Side-chain changes in a minibinder against an AAA+ lid domain-containing protein

The target is an AAA ATPase AAA+ lid domain-containing protein from Pentapetalae, and the sequence used may be one domain of it. The binder is a helical miniprotein of 91 residues. All structures and binding outcomes described here are computed, and none has been measured.

Target sequence: MHSGRLDRKIEFPHPTKEAIAWILQIHSRKMNVHPDVNFEELGRSTDDFNGAQLKAVCAEVGMLALRRDASEENHEDFNEGIIQVQAKKKASLHYYA

Starting binder: SIPLSPGEHQRLMSRVVDRILDLMEMYKGQGLSELEIAKRVAAWIRRELADYLHAAYLALQILFHLMEDRDAKRYVAEAMREVQREIEAEQ

A model of the two together, with the target as the first chain:
Amino acid sequence: MHSGRLDRKIEFPHPTKEAIAWILQIHSRKMNVHPDVNFEELGRSTDDFNGAQLKAVCAEVGMLALRRDASEENHEDFNEGIIQVQAKKKASLHYYA
Amino acid sequence: SIPLSPGEHQRLMSRVVDRILDLMEMYKGQGLSELEIAKRVAAWIRRELADYLHAAYLALQILFHLMEDRDAKRYVAEAMREVQREIEAEQ
Repeated sequence: MHSGRLDRKIEFPHPTKEAIAWILQIHSRKMNVHPDVNFEELGRSTDDFNGAQLKAVCAEVGMLALRRDASEENHEDFNEGIIQVQAKKKASLHYYA
Repeated sequence: SIPLSPGEHQRLMSRVVDRILDLMEMYKGQGLSELEIAKRVAAWIRRELADYLHAAYLALQILFHLMEDRDAKRYVAEAMREVQREIEAEQ
């Protein structure tokens, strides 16, 4: 028996747009998010994102608001964060999606 | 599985998400591994949402994202597949 290959790669389900909306909202709880941010629309805009990309979006949103010296993340921060993550290549993700 | 109106679904998920985060923080404070956390929180999801399979699946997707450890993610993914099979069995 060649059991050295028991550590198999896991094919994970792609998160639904509703799950993405909750995930973005969860990561945003540490921020002051403007009331006009529409997480359902953001979920539709990121329906092909994996978990690492979603976490990266939230990190980018925080940095964008800080650069504006803003007290609240707005919908434009989220849209720009999504664009920046889409433009980036990631070679060293720490988990699968 | 019991159907929910959109409003009922949203209120249920808000309560469930809050509880998931509270449980994860509590277990992390106790020094549990991510795998142990995944097992306990997934079990809670399955019990709490036993009658709401679509909400259970959604909650497990959220938990899966919140796990960073590969073994924890694998455990939650298997729980997701179990719930998906139950959903399909009702159709």

The target site comprises a loop from Ile10 to Thr16, a helical face bearing Glu18, Ala19, Trp22, Ile23, Ile26 and His27, the nearby Arg29, and a segment from Asn50 to Lys55. At the start, binder helix 1 lies along the target's Trp22 and Ile26, helix 3 reaches Ala19 and Ile23, and helix 4 covers Phe12 and Pro13. Each candidate is compared with the parent sequence, meaning the best design up to that point.

1. M26K, in binder helix 1, comes out level with the parent sequence in the prediction. Neither methionine nor lysine makes lasting contact with the target, which probably explains why the added charge matters little. The mutation is not kept.

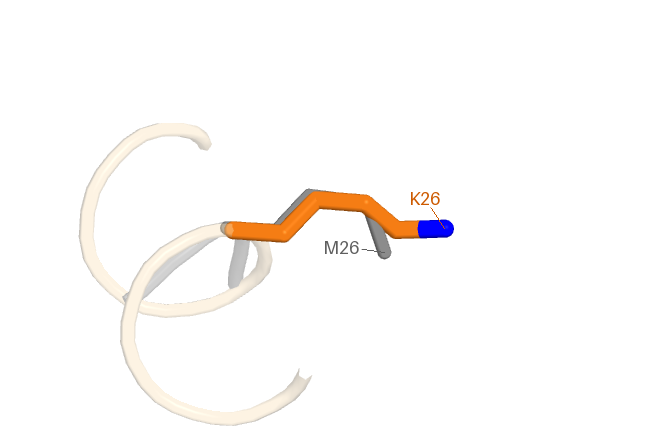
M26K, with the old side chain in gray and the new in orange; target residues, blue in the close-ups, are too distant to be drawn here. The close-ups each come from a single predicted structure, whose polar contacts are dashed; the description keeps to bonds found in a majority of the models.

2. R19K, also in helix 1, ties with the parent sequence in the prediction and is not kept. The swap preserves a positive charge at a position that does not engage the target. Elsewhere, binder His65 exchanges the target's His27 for Pro15 and binder Leu58 reaches the target's Trp22, with no apparent net benefit.

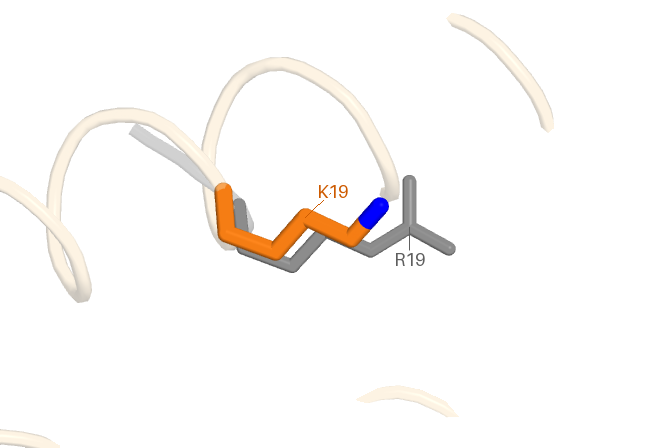
R19K, with no target residue near enough to be drawn.

3. With L58M in helix 3, the prediction is again level. Methionine rests against the target's Glu18 and Ala19 as leucine does, suggesting that one nonpolar chain can stand in for another of similar size here. Leucine stays.

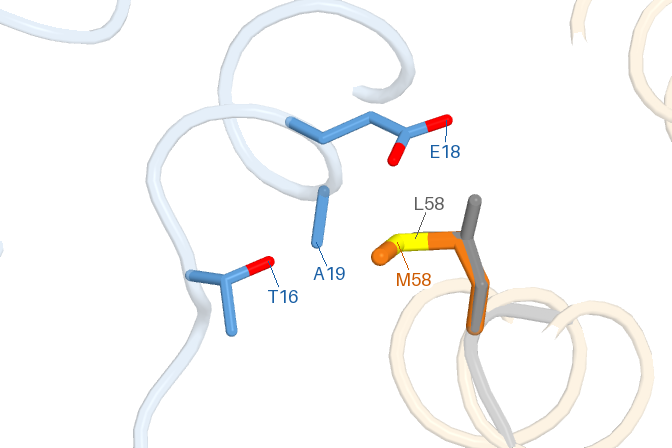
L58M near target Thr16, Glu18 and Ala19, with the old binder laid onto the new pose.

4. Y57I, in helix 3, leaves the predicted standing about the same. The tyrosine only grazes the target's Pro13, and isoleucine has no persistent contact, while binder Phe64 now meets that proline. The tyrosine ring seems to contribute little, and the parent sequence is unchanged.

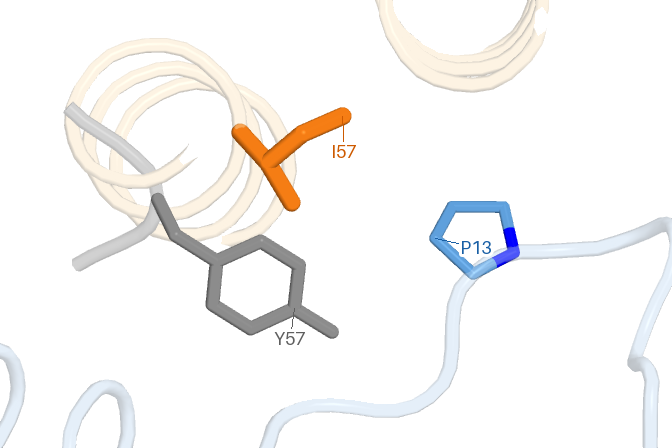
Y57I beside target Pro13.

5. The helix 4 mutation R74I comes out even in the prediction. Arginine merely brushes the target's Phe12, whereas isoleucine settles against it, and binder Arg70 gains a hydrogen bond to the backbone of target Arg8. A nonpolar group is a reasonable partner for a phenyl ring, but the added contact brings no predicted advantage and the mutation is dropped.

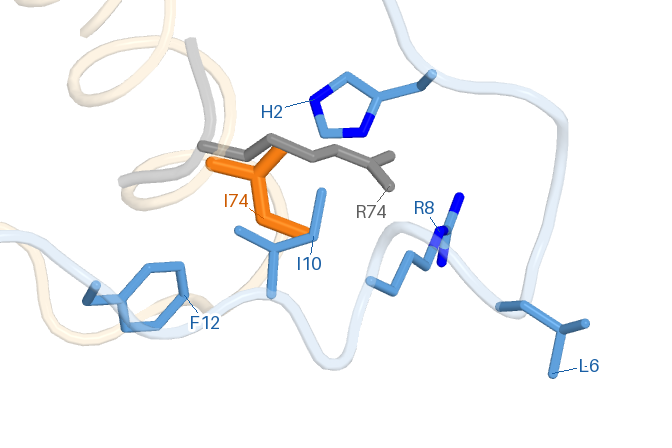
R74I with target Leu6, Arg8, Ile10 and Phe12.

6. V17I in helix 1 and R74L in helix 4 together finish level in the prediction. Binder Ile17 keeps valine's contacts with the target's Trp22 and Ile26, so an extra methylene group appears to fit. Binder Leu74 lies against the target's Phe12, as isoleucine did. Neither mutation is carried forward.

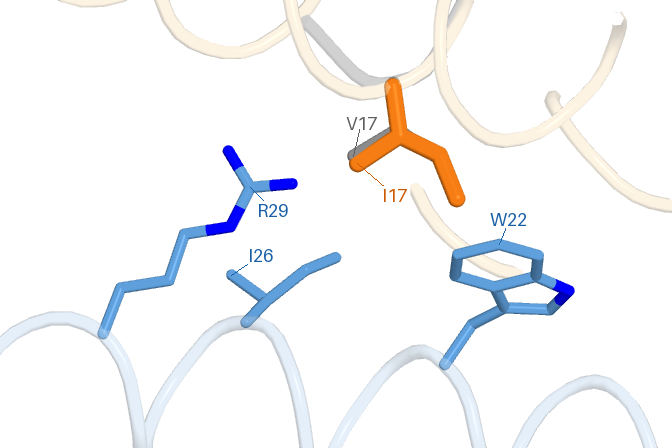
V17I with target Trp22, Ile26 and Arg29.

7. K73R, in helix 4, comes out ahead in the prediction. Both side chains lie against the target's Phe12, although arginine's flat guanidinium group may suit the ring better. The binder also repositions: its Ile62 gains the target's Ala19, its Leu66 gains Ile26, and its His65 leaves His27 for Pro15. Similar changes at binder positions 65 and 66 occur in level candidates, so they alone do not explain the gain. This candidate becomes the parent sequence.

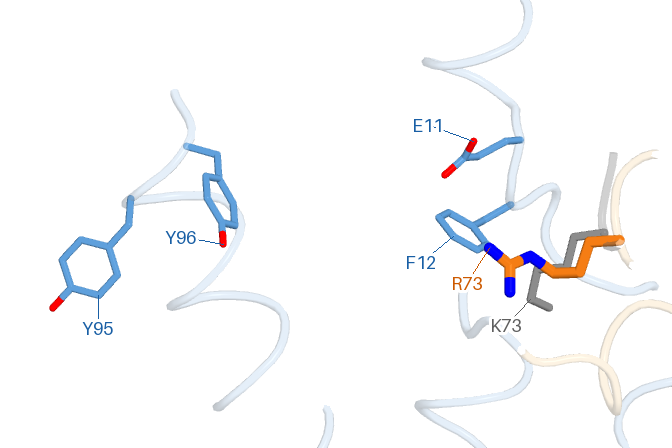
K73R with target Glu11, Phe12, Tyr95 and Tyr96.

8. The candidate combining L58Y in helix 3 with R70Q in helix 4 falls far behind in the prediction. Binder Tyr58 hydrogen-bonds to the target's Glu18 but gives up leucine's packing with Glu18 and Ala19. Binder Gln70 loses arginine's faint contact with target Glu11, and the binder sits differently. A poor fit of the bulky ring is plausible, but the two effects cannot be separated. Both mutations are discarded.

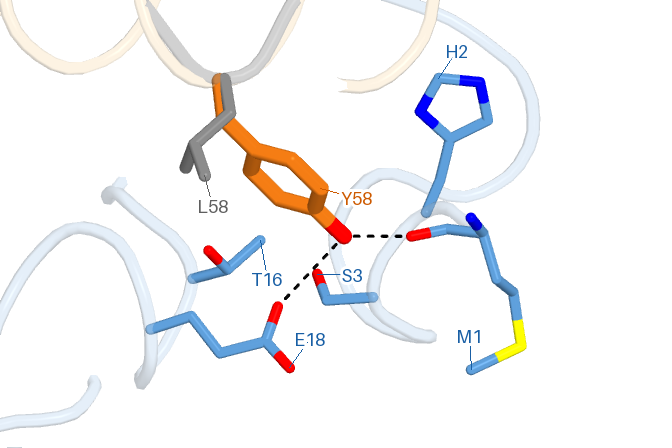
L58Y near target Thr16 and Glu18, with the old binder laid onto the new pose.

9. I62Y, in helix 3, comes out far behind in the prediction and is rejected. In the parent sequence, isoleucine nestles against the target's Ala19 and Trp22. With tyrosine, the binder cannot be placed reliably, so no new contacts can be described. The likely cause is that a large ring with a polar tip does not fit this close nonpolar space.

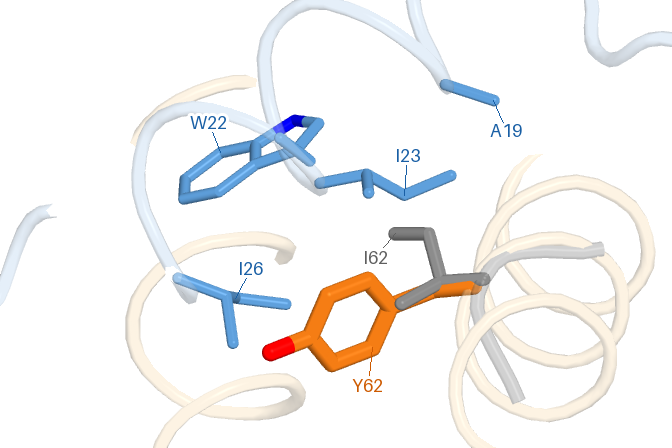
I62Y with target Ala19, Trp22, Ile23 and Ile26, the variant being laid onto the earlier design's pose.

10. L58S puts the candidate far behind in the prediction. Serine hydrogen-bonds to the target's Glu18 but no longer covers Glu18 and Ala19, and a new contact between binder Ser14 and target Trp22 does not compensate. Taken with the methionine and tyrosine candidates, this suggests that position 58 needs a medium-sized nonpolar chain more than a hydrogen bond. Leucine is retained.

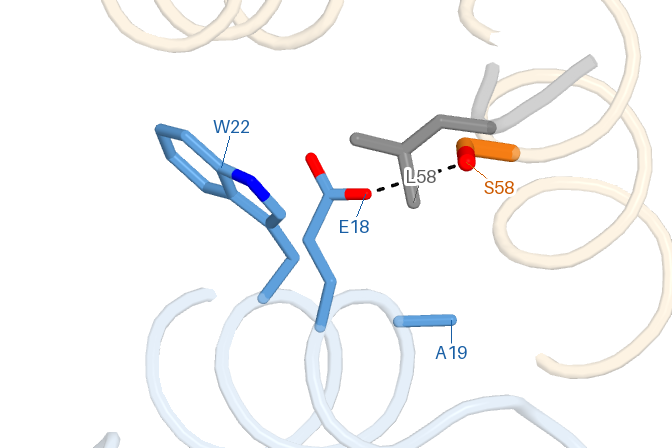
L58S with target Glu18, Ala19 and Trp22.

11. H65L, in helix 3, moves the design ahead in the prediction. Histidine hydrogen-bonds to the backbone of target Pro13 and touches Pro15, Ile23 and Gly51. Leucine forgoes that bond and sits among the target's Pro15, Ala19 and Ile23, a nonpolar pocket that probably suits it better. In addition, binder Leu66 reaches the target's Ile23 and binder Ala77 and Met80 meet its Pro13, while binder Gln10 eases away from its Trp22. The mutation joins Arg73 in the parent sequence.

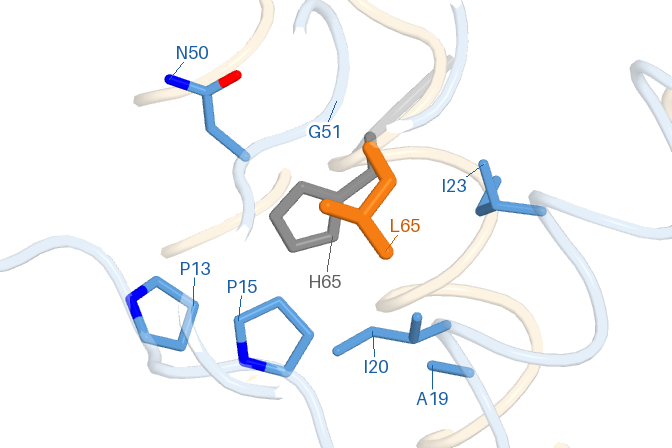
H65L with target Pro13, Pro15, Ala19, Ile20, Ile23 and Gly51.

12. Q10R and S14P, both in helix 1, come out level in the prediction. The original residues only skim the target's Trp22. Binder Pro14 now rests on that ring, and binder Arg10 forms a salt bridge with the target's Glu18, while binder His9 loses its hydrogen bond to the same glutamate. Trading partners for Glu18 may yield little, and proline can strain a helix, but neither mutation is tested alone. The pair is not kept.

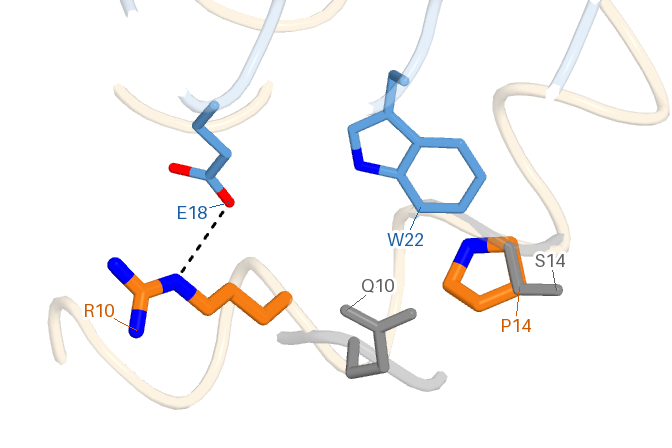
Q10R and S14P with target Glu18 and Trp22.

13. L65K comes out behind in the prediction. Lysine still contacts the target's Pro15 and Ile23, reaches Gly51 and hydrogen-bonds to the backbone of Phe49, but it loses Ala19. As with histidine, a backbone hydrogen bond seems not to repay placing a polar group in this pocket. Leucine remains.

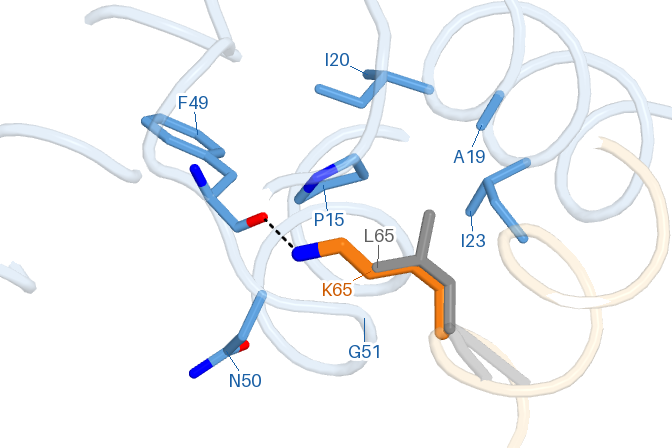
L65K with target Pro15, Ala19, Ile23, Phe49 and Gly51.

14. Combining S14Q in helix 1 with R73Q in helix 4 brings the candidate out ahead in the prediction. Binder Gln14 is long enough to lie against the target's Trp22, which serine only skims, and binder Gln73 maintains the contact with target Phe12. The salt bridge between binder Asp18 and target Arg29 disappears. Better coverage of the tryptophan may help, though the gain cannot be assigned to either mutation. Both enter the parent sequence.

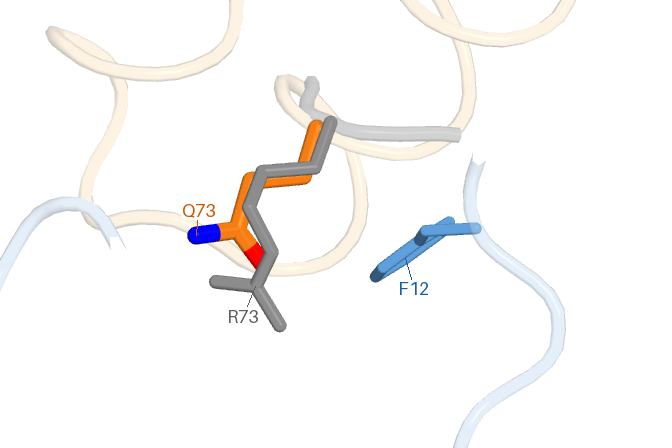
R73Q beside target Phe12.

15. Q14G together with Q73K drops behind in the prediction. Glycine has no side chain, leaves only a trace of contact with the target's Trp22, and tends to destabilize helices. Lysine still meets the target's Phe12, though it has already trailed arginine at this position. Either mutation could be responsible, and the return of the salt bridge from binder Asp18 to target Arg29 does not offset the loss. Both glutamines stay.

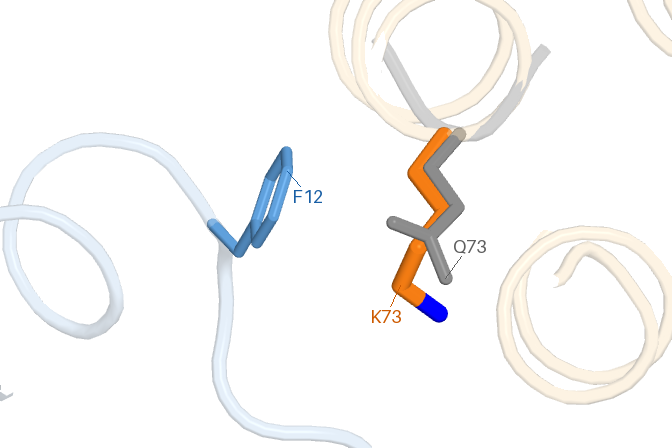
Q73K beside target Phe12.

16. With V17Y in helix 1, the candidate comes out far behind in the prediction. Tyrosine touches the target's Trp22 and Ile26 just as valine does, so the contacts do not explain the result. Since isoleucine is tolerated in candidate 6, crowding by the much larger ring is a reasonable guess. Valine is retained.

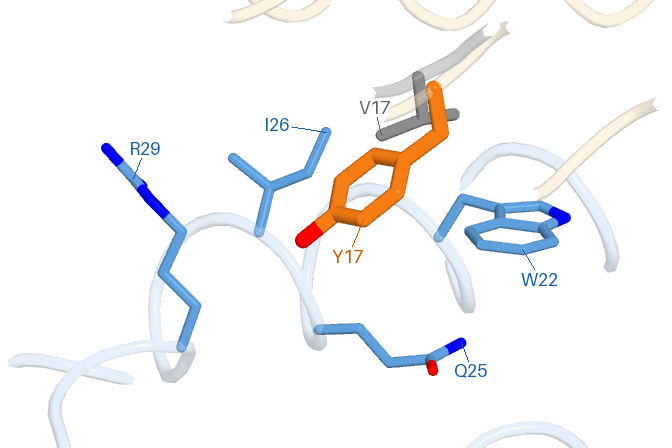
V17Y with target Trp22, Gln25, Ile26 and Arg29.

The best design is candidate 14, which differs from the start by S14Q, H65L and K73Q. It comes out far ahead of the starting binder in the prediction, and its interface is modelled with confidence.

Final binder: SIPLSPGEHQRLMQRVVDRILDLMEMYKGQGLSELEIAKRVAAWIRRELADYLHAAYLALQILFLLMEDRDAQRYVAEAMREVQREIEAEQ

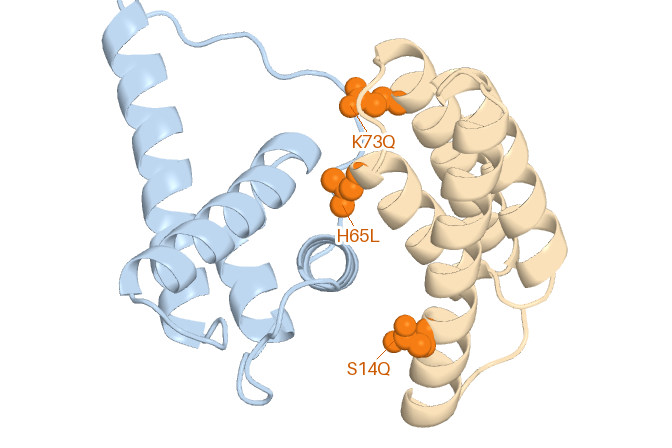
The whole final complex, with the target in pale blue, the binder in pale orange and the side chains that differ from the start as orange spheres.

For this target, the predictions favor a core of aliphatic side chains on binder helix 3. Position 65 does best with leucine, which in the final model contacts the target's Pro15, Ala19, Ile23, Gly51 and Leu54. Position 58 takes leucine or methionine over the target's Glu18 and Ala19. Binder Ile62 meets the target's Trp22, and binder Leu66 its Ile23 and Ile26. On helix 1, valine or isoleucine suits position 17, beside the target's Trp22 and Ile26.

Around this core, the predictions favor glutamine at binder positions 14 and 73, against the target's Trp22 and Phe12 respectively, although the evidence applies to the pair. Arginine also outperforms lysine at 73. Binder Phe64, Ala77 and Met80 cover the target's Phe12 and Pro13. Binder His9, Gln61 and Glu68 make polar links to the target's Glu18, Thr16 and Lys55, but these binder positions are never varied.

The changes to avoid, on these predictions, are tyrosine at binder positions 17 and 62, serine and probably tyrosine at 58, histidine or lysine at 65, and Gly14 combined with Lys73. The mutations tried at 19, 26, 57 and 74 make little difference. At this site, an added hydrogen bond or salt bridge appears to be a poor substitute for a nonpolar side chain that fits.